# Mutating a minibinder against a Devosia replication protein

The target was a replication protein from Devosia, or possibly one domain of it: MTRLEYFRPALINAAATKDAWLRWTIERQWDRYITLSFNEPAKLNRLGDVTESEIASRRDKLKEWDGRMNRCLLGRNWAKLHDYRMFNMYTMEKPRTNPHFHGLVHFFNVDEAERERQAKIFDDRAEDIWKYLVASGDVDVKPVFNELGVANYVGKSITDSLNFENWVPPDEFWRP

The starting design was a 69-residue minibinder: MKTLEELKKEIISLVEKVADTRPNSNKEYRDAGNSLKAKREVDREFIKGMRKLYKELKEAIKAYEEAKK

In silico complex, binder last:
């Protein structure tokens, strides 16, 4: 057998991309795991695929939730505080049958008192803001205590969502 | 018009760049010390670089698969 028979560029791309993102995510600090559920099956086209309109609507709901949450954390001028907003990223799971986002969130603050204040507001407001946007929705929030928990969480979530269609990296929340 | 060997070498080079992006970014992140602004910028550049490399790698693989057939 030759090396040419074993050159599988699509598998090499998937593996290299997964590894780079997984290791980067594990080596950052995260404060919360969050799950934002829609609790409604997707609207499907004739071929059984999730429609582009449905995909866009879900991402818009998440971005609106992010903005409202940042306003709670930072006040009415939150949009101008580019470096102090939540640092977060999400993957979409079960997009056809039970769509939900899994996320990691970091309150990128310089002192523990401010981090604790923001964490309390986040924990208190995450679900009611989501339910305002998605009436059927639910939120689950869990603290991140150590890197082992992050590794398990990320290994499942990122491994299953390799393309940017199901992934919302932090730059998608940034406003000009 | 690139040969199969040239396309294969290009794919391998791009994969090596992907593999190097994380350790370089993590070094810059550590070097930023206690500057929140600098750390956020390191992560923004990492995400931007990864998106660019992913697109380039997809295109190189597409070209390789086309050239095989």
């Amino acid at each position: 057998m030759t090396r040419l028979e074993y050159f599988r560029p699509a598998l090499i791309n998937a593996a290299a991309t997964k590894d780079a993102w997984l290791r980067w995510t594990i080596e950052r600090q995260w404060d919360r795991y969050i799950t934002l559920s829609f609790n409604e099956p997707a609207k499907l086209n004739r071929l059984g695929d999730v429609t582009e309109s449905e995909i866009a609507s879900r991402r818009d709901k998440l971005k609106e939730w992010d903005g409202r949450m940042n306003r709670c954390l930072l006040g009415r001028n939150w949009a101008k505080l580019h470096d102090y907003r939540m640092f977060n990223m999400y993957t979409m799971e079960k997009p056809r049958t039970n769509p939900h986002f899994h996320g990691l969130v970091h309150f990128f603050n310089v002192d523990e008192a401010e981090r604790e204040r923001q964490a309390k507001i986040f924990d208190d407001r995450a679900e009611d803001i989501w339910k305002y946007l998605v009436a059927s929705g639910d939120v689950d929030v869990k603290p991140v205590f150590n890197e082992l928990g992050v590794a398990n969480y990320v290994g499942k979530s990122i491994t299953d969502s390799l393309n940017f269609e199901n992934w919302v990296p932090p730059d998608e929340f940034w406003r000009p | 018009m690139k040969t199969l060997e040239e396309l294969k070498k290009e794919i391998i080079s791009l994969v090596e760049k992907v593999a190097d992006t994380r350790p370089n970014s993590n070094k810059e992140y550590r070097d930023a010390g206690n500057s929140l602004k600098a750390k956020r910028e390191v992560d923004r550049e990492f995400i931007k670089g990864m998106r660019k490399l992913y697109k380039e790698l997809k295109e190189a693989i597409k070209a390789y698969e086309e050239a095989k057939k």

The binder laid two helices across the target. The site ran from the target's F7 and P9, along a helical face bearing T17, W21, W24 and E27, to R28, F87, F108 and the loops around D83 and D171.

All structures and effects on binding here are computational predictions, not measurements. Each mutant was built on and compared with the reference, the best design up to that point. All mutations were in the binder.

## K8V+R40Q+D43E+I47K

Predicted binding was greatly reduced, and no reliable pose emerged. The original residues had anchored separate patches of the target: K8 on F7, R40 on the D83 and R85 backbone, D43 on W24 and R28, and I47 on W21. No single mutation could be blamed.

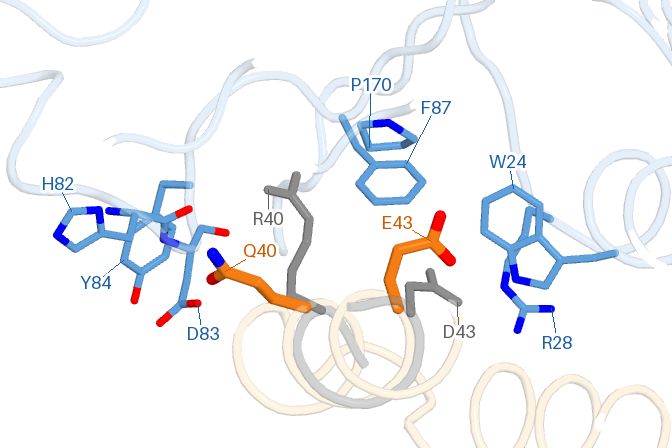
R40Q and D43E overlaid on the earlier pose, with old side chains gray, new ones orange, and target residues, including W24, R28 and F87, blue. In every panel, a dashed line is a polar contact in that particular model; some don't hold up in repeat predictions, and the text doesn't count them.

## S25D

This mutation sharply reduced predicted binding. S25, in the first helix, had only grazed the target's W24 and R28, yet aspartate left the model without a convincing pose. A larger, charged group may have fitted poorly, but those faint contacts did not explain the loss.

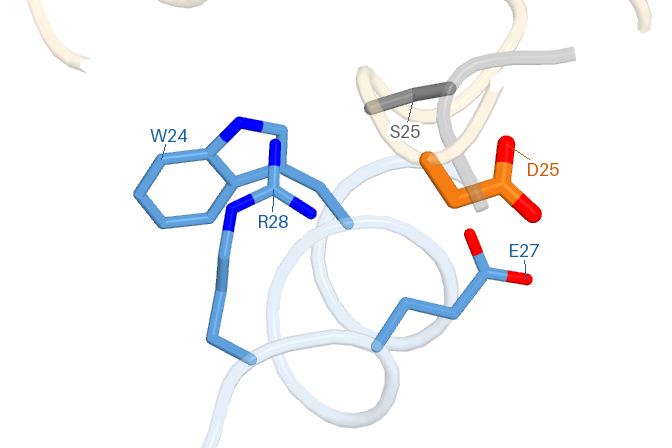
S25D beside target W24, E27 and R28.

## R40Q

Predicted binding was reduced. In the second helix, R40 had hydrogen-bonded to the backbone of target D83 and R85 and rested on F87 and F108. Glutamine bonded to the H82 backbone instead and kept only F108 of those rings, suggesting that arginine's reach mattered.

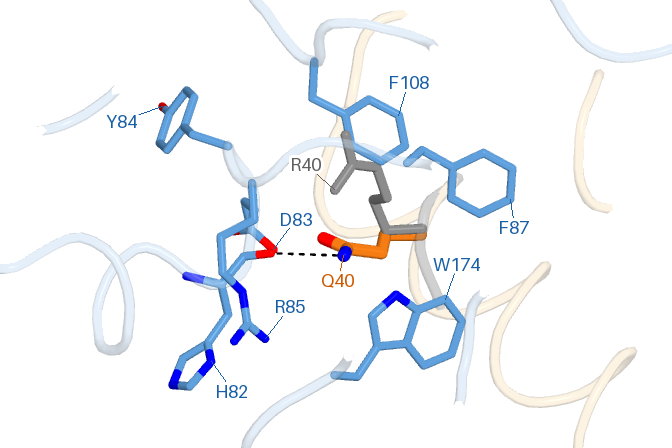
R40Q near target H82, D83, R85, F87 and F108.

## Y54Q

Predicted binding improved greatly, and this mutant became the reference. Y54, further along the second helix, had lain against the target's T17 and F164. Glutamine gave up that packing for a hydrogen bond to T17, whose hydroxyl probably suited a flexible amide better than a bulky ring.

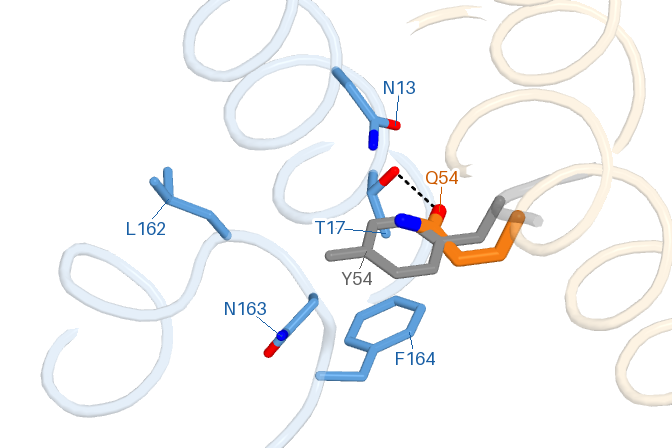
Y54Q near target T17 and F164.

## R22D+N26D+D43N+I47Q

Together these greatly reduced predicted binding, leaving no dependable pose. R22 had rested on target W24, N26 on E27, and D43 and I47 on the W24 and W21 patch. New acids near E27, or lost hydrophobic packing, could have hurt, but the effects were inseparable.

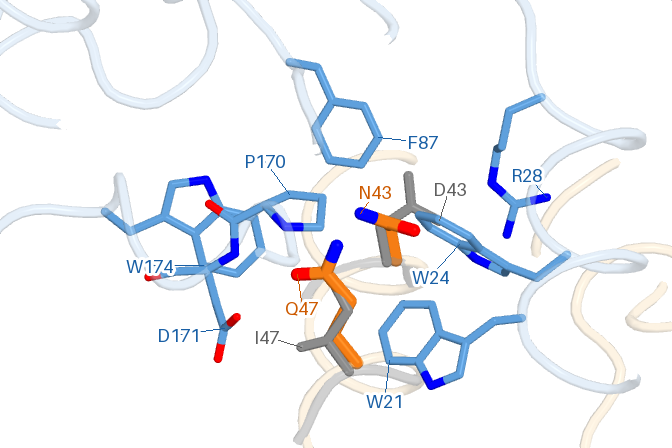
I47Q and D43N overlaid on the earlier pose, near target W21, W24 and R28.

## F46V

A large reduction in predicted binding followed. From the second helix, F46 had covered both W21 and W24 of the target. Valine merely brushed W24 and was probably too short to span the two tryptophans. The binder's R22 also lost its packing against W24.

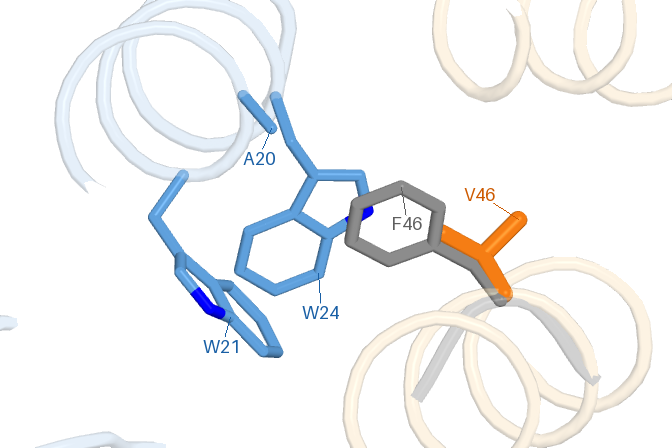
F46V beside target A20, W21 and W24.

## I47L

Even this conservative swap reduced predicted binding. Leucine touched the same target residues as isoleucine: W21, P170, D171 and W174. Nearby, the binder's M50 lost contact with target A20. Different branching may have disturbed the fit, though the contacts gave no clear explanation.

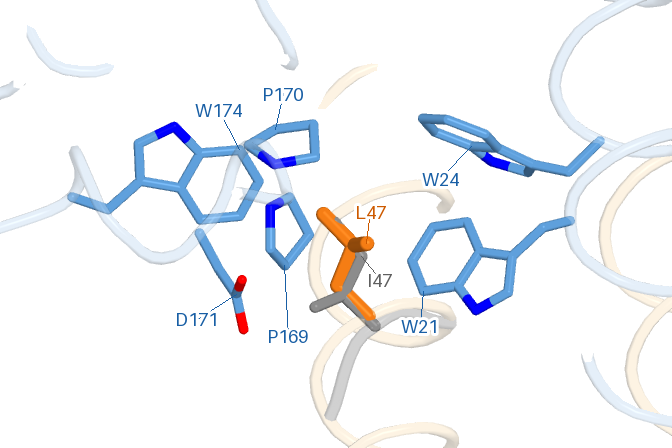
I47L among target W21, P170, D171 and W174.

## D43N

Predicted binding improved, so D43N joined Y54Q in the reference. Aspartate had hydrogen-bonded to target W24 and formed a salt bridge with R28. Asparagine still packed against W24 and F87 and hydrogen-bonded to R28, while the binder's S25 took over the bond to W24. A neutral amide may have been cheaper to bury among aromatic rings. This mutation had also been in a losing combination, which had evidently said little about its own effect.

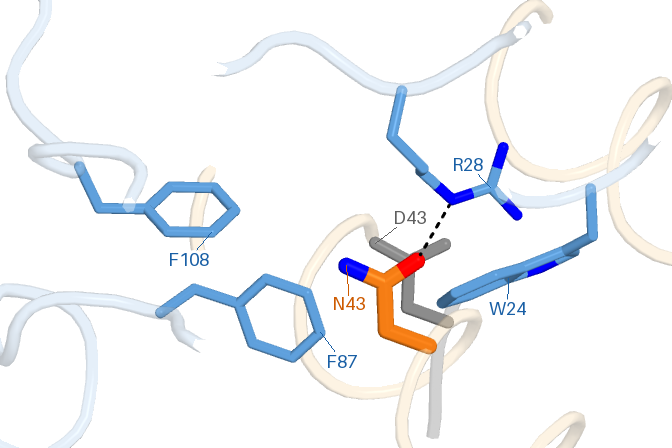
D43N beside target W24, R28 and F87.

## I12L+N26H+L36G+K69Q

This set improved predicted binding, and all four mutations were carried forward. The binder's L12 kept the contact with target F7, and H26 stayed against E27 but lost asparagine's hydrogen bonds. G36, in the second helix, traded packing on target Y84, F108 and V110 for a backbone hydrogen bond to D83; neighboring K37 gained one too. Position 69 made no lasting contact either way. Glycine may have let the helix approach the loop, but no mutant isolated it.

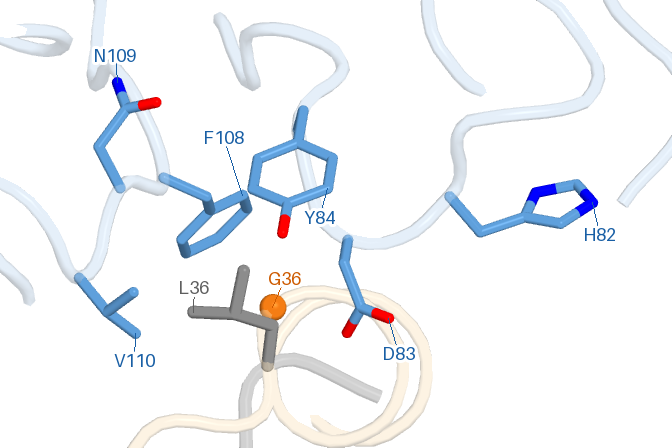
L36G near target D83, Y84, F108 and V110.

## V15A+R44P+I47E+Q54E

Predicted binding was heavily reduced, with no trustworthy pose. In the reference, V15 had touched target I12, R44 had paired with D171, I47 had packed against W21, and Q54 had bonded to T17. Proline within a helix and charge at a hydrophobic contact were both plausible causes.

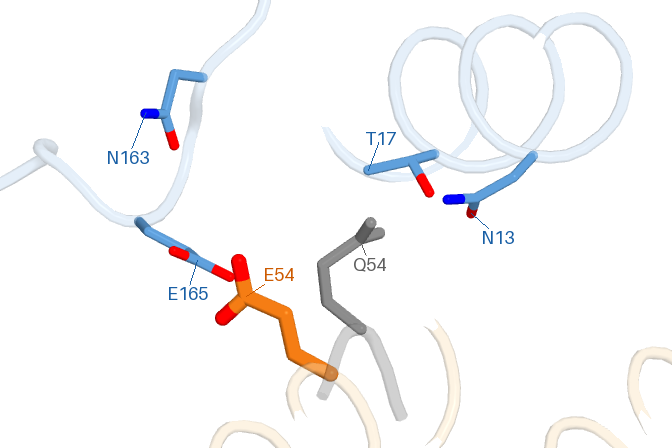
Q54E overlaid on the earlier pose, near target N13, T17 and E165.

## F46I

Isoleucine greatly reduced predicted binding. It lost phenylalanine's packing on target W21 and W24, only skimming W24 and R28, and the binder's R22 lost its hold on W24 and E27. As with valine, hydrophobicity without a broad ring seemed insufficient.

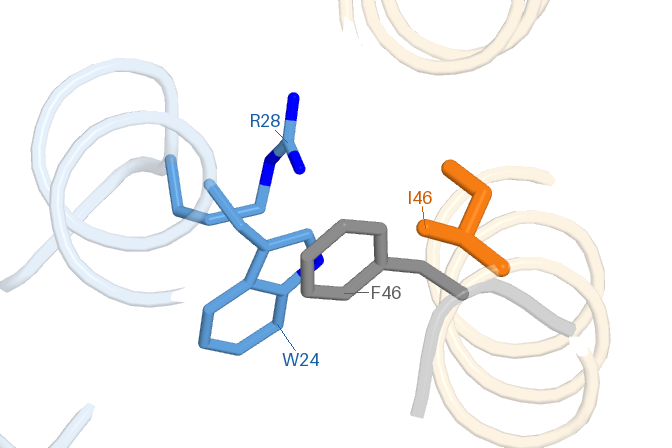
F46I near target W24 and R28, with the old binder overlaid on the new pose.

## I61K

The result was a steep reduction in predicted binding. Late in the second helix, I61 had sat against the target's P9 and N13. Lysine left both and made only glancing contact with S161, suggesting that this patch preferred a compact nonpolar partner.

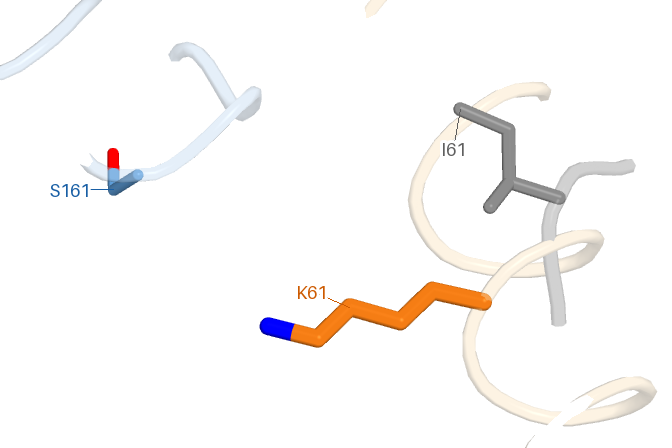
I61K near target S161, with the old binder overlaid on the new pose.

## R40Y

Predicted binding was strongly reduced. In this reference, R40 had hydrogen-bonded to the backbone of target H82 and R85 and formed a salt bridge with D171. Tyrosine only packed against D171 and W174. Like glutamine, it apparently could not replace arginine's long, charged, multiply bonding side chain.

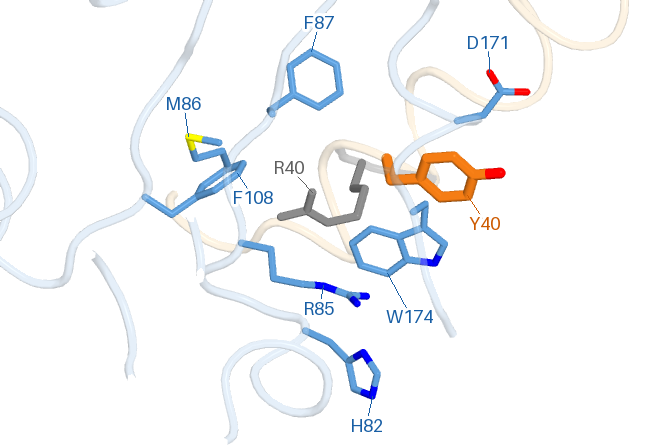
R40Y among target H82, R85, D171 and W174.

## R22K

Although the charge was preserved, predicted binding was greatly reduced. R22, in the first helix, had lain across target A20, R23, W24 and E27, forming a salt bridge with E27. Lysine paired with D19 instead and lost W24 and E27. Arginine's flat guanidinium group probably served the ring and the acid together.

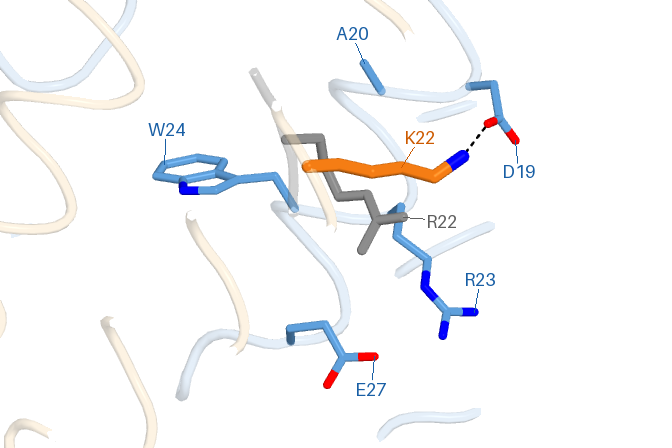
R22K near target D19, W24 and E27.

## Y29W+G36L+F46W+K58Y

This combination reduced predicted binding. W29 added contacts with target F87 and H106, L36 with M86 and F108, and W46 with A20. Y58 exchanged a salt bridge with target E165 for packing on N163 and F164. However, the pose shifted, and the binder's R22 lost contact with A20, R23 and W24. The added bulk may have displaced the binder, though no mutation could be singled out.

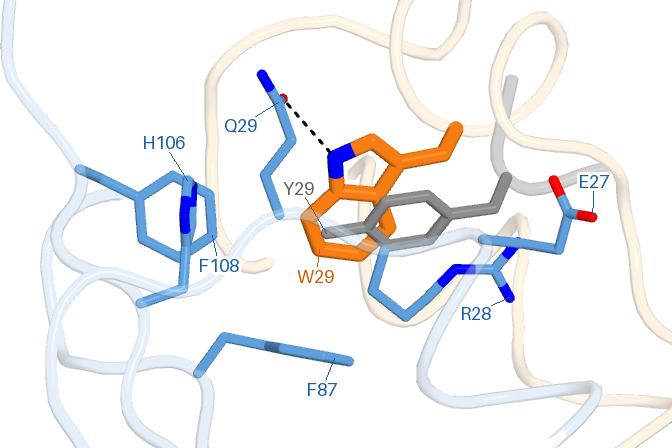
Y29W near target R28, Q29, F87 and H106.

## What this target wants from a binder

The best design carried I12L+N26H+L36G+D43N+Y54Q+K69Q: MKTLEELKKEILSLVEKVADTRPNSHKEYRDAGNSGKAKREVNREFIKGMRKLQKELKEAIKAYEEAKQ

Its predicted binding was greatly improved over the start, and its interface was modelled with confidence.

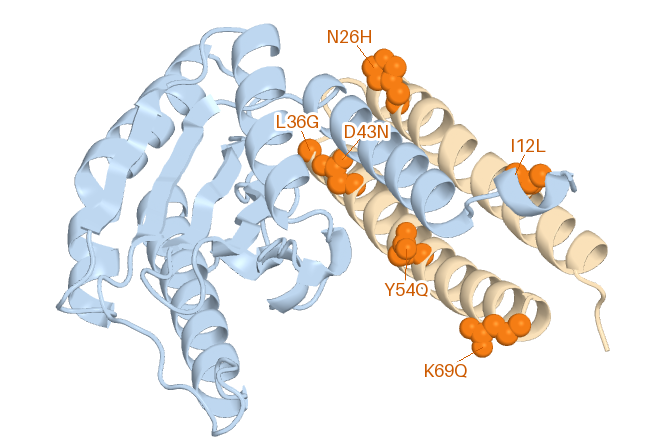
The final complex, with the target pale blue, the binder pale orange, and side chains that differ from the start as orange spheres.

The predictions favored an aromatic ring at binder position 46 across the target's W21 and W24, with isoleucine beside it at 47 and another at 61 against P9. They favored arginine at 22 for target W24 and E27, and at 40 for the H82 and R85 backbone and D171. Neutral amides did best at 43, between target W24 and F87, and at 54, facing T17. Glycine at 36 had support only as part of a group.

The predictions argued against aspartate at 25, smaller aliphatic residues at 46, leucine at 47, lysine at 22 or 61, and glutamine or tyrosine at 40. At the anchoring positions, matching charge or hydrophobicity alone was not enough; side-chain shape appeared to matter too.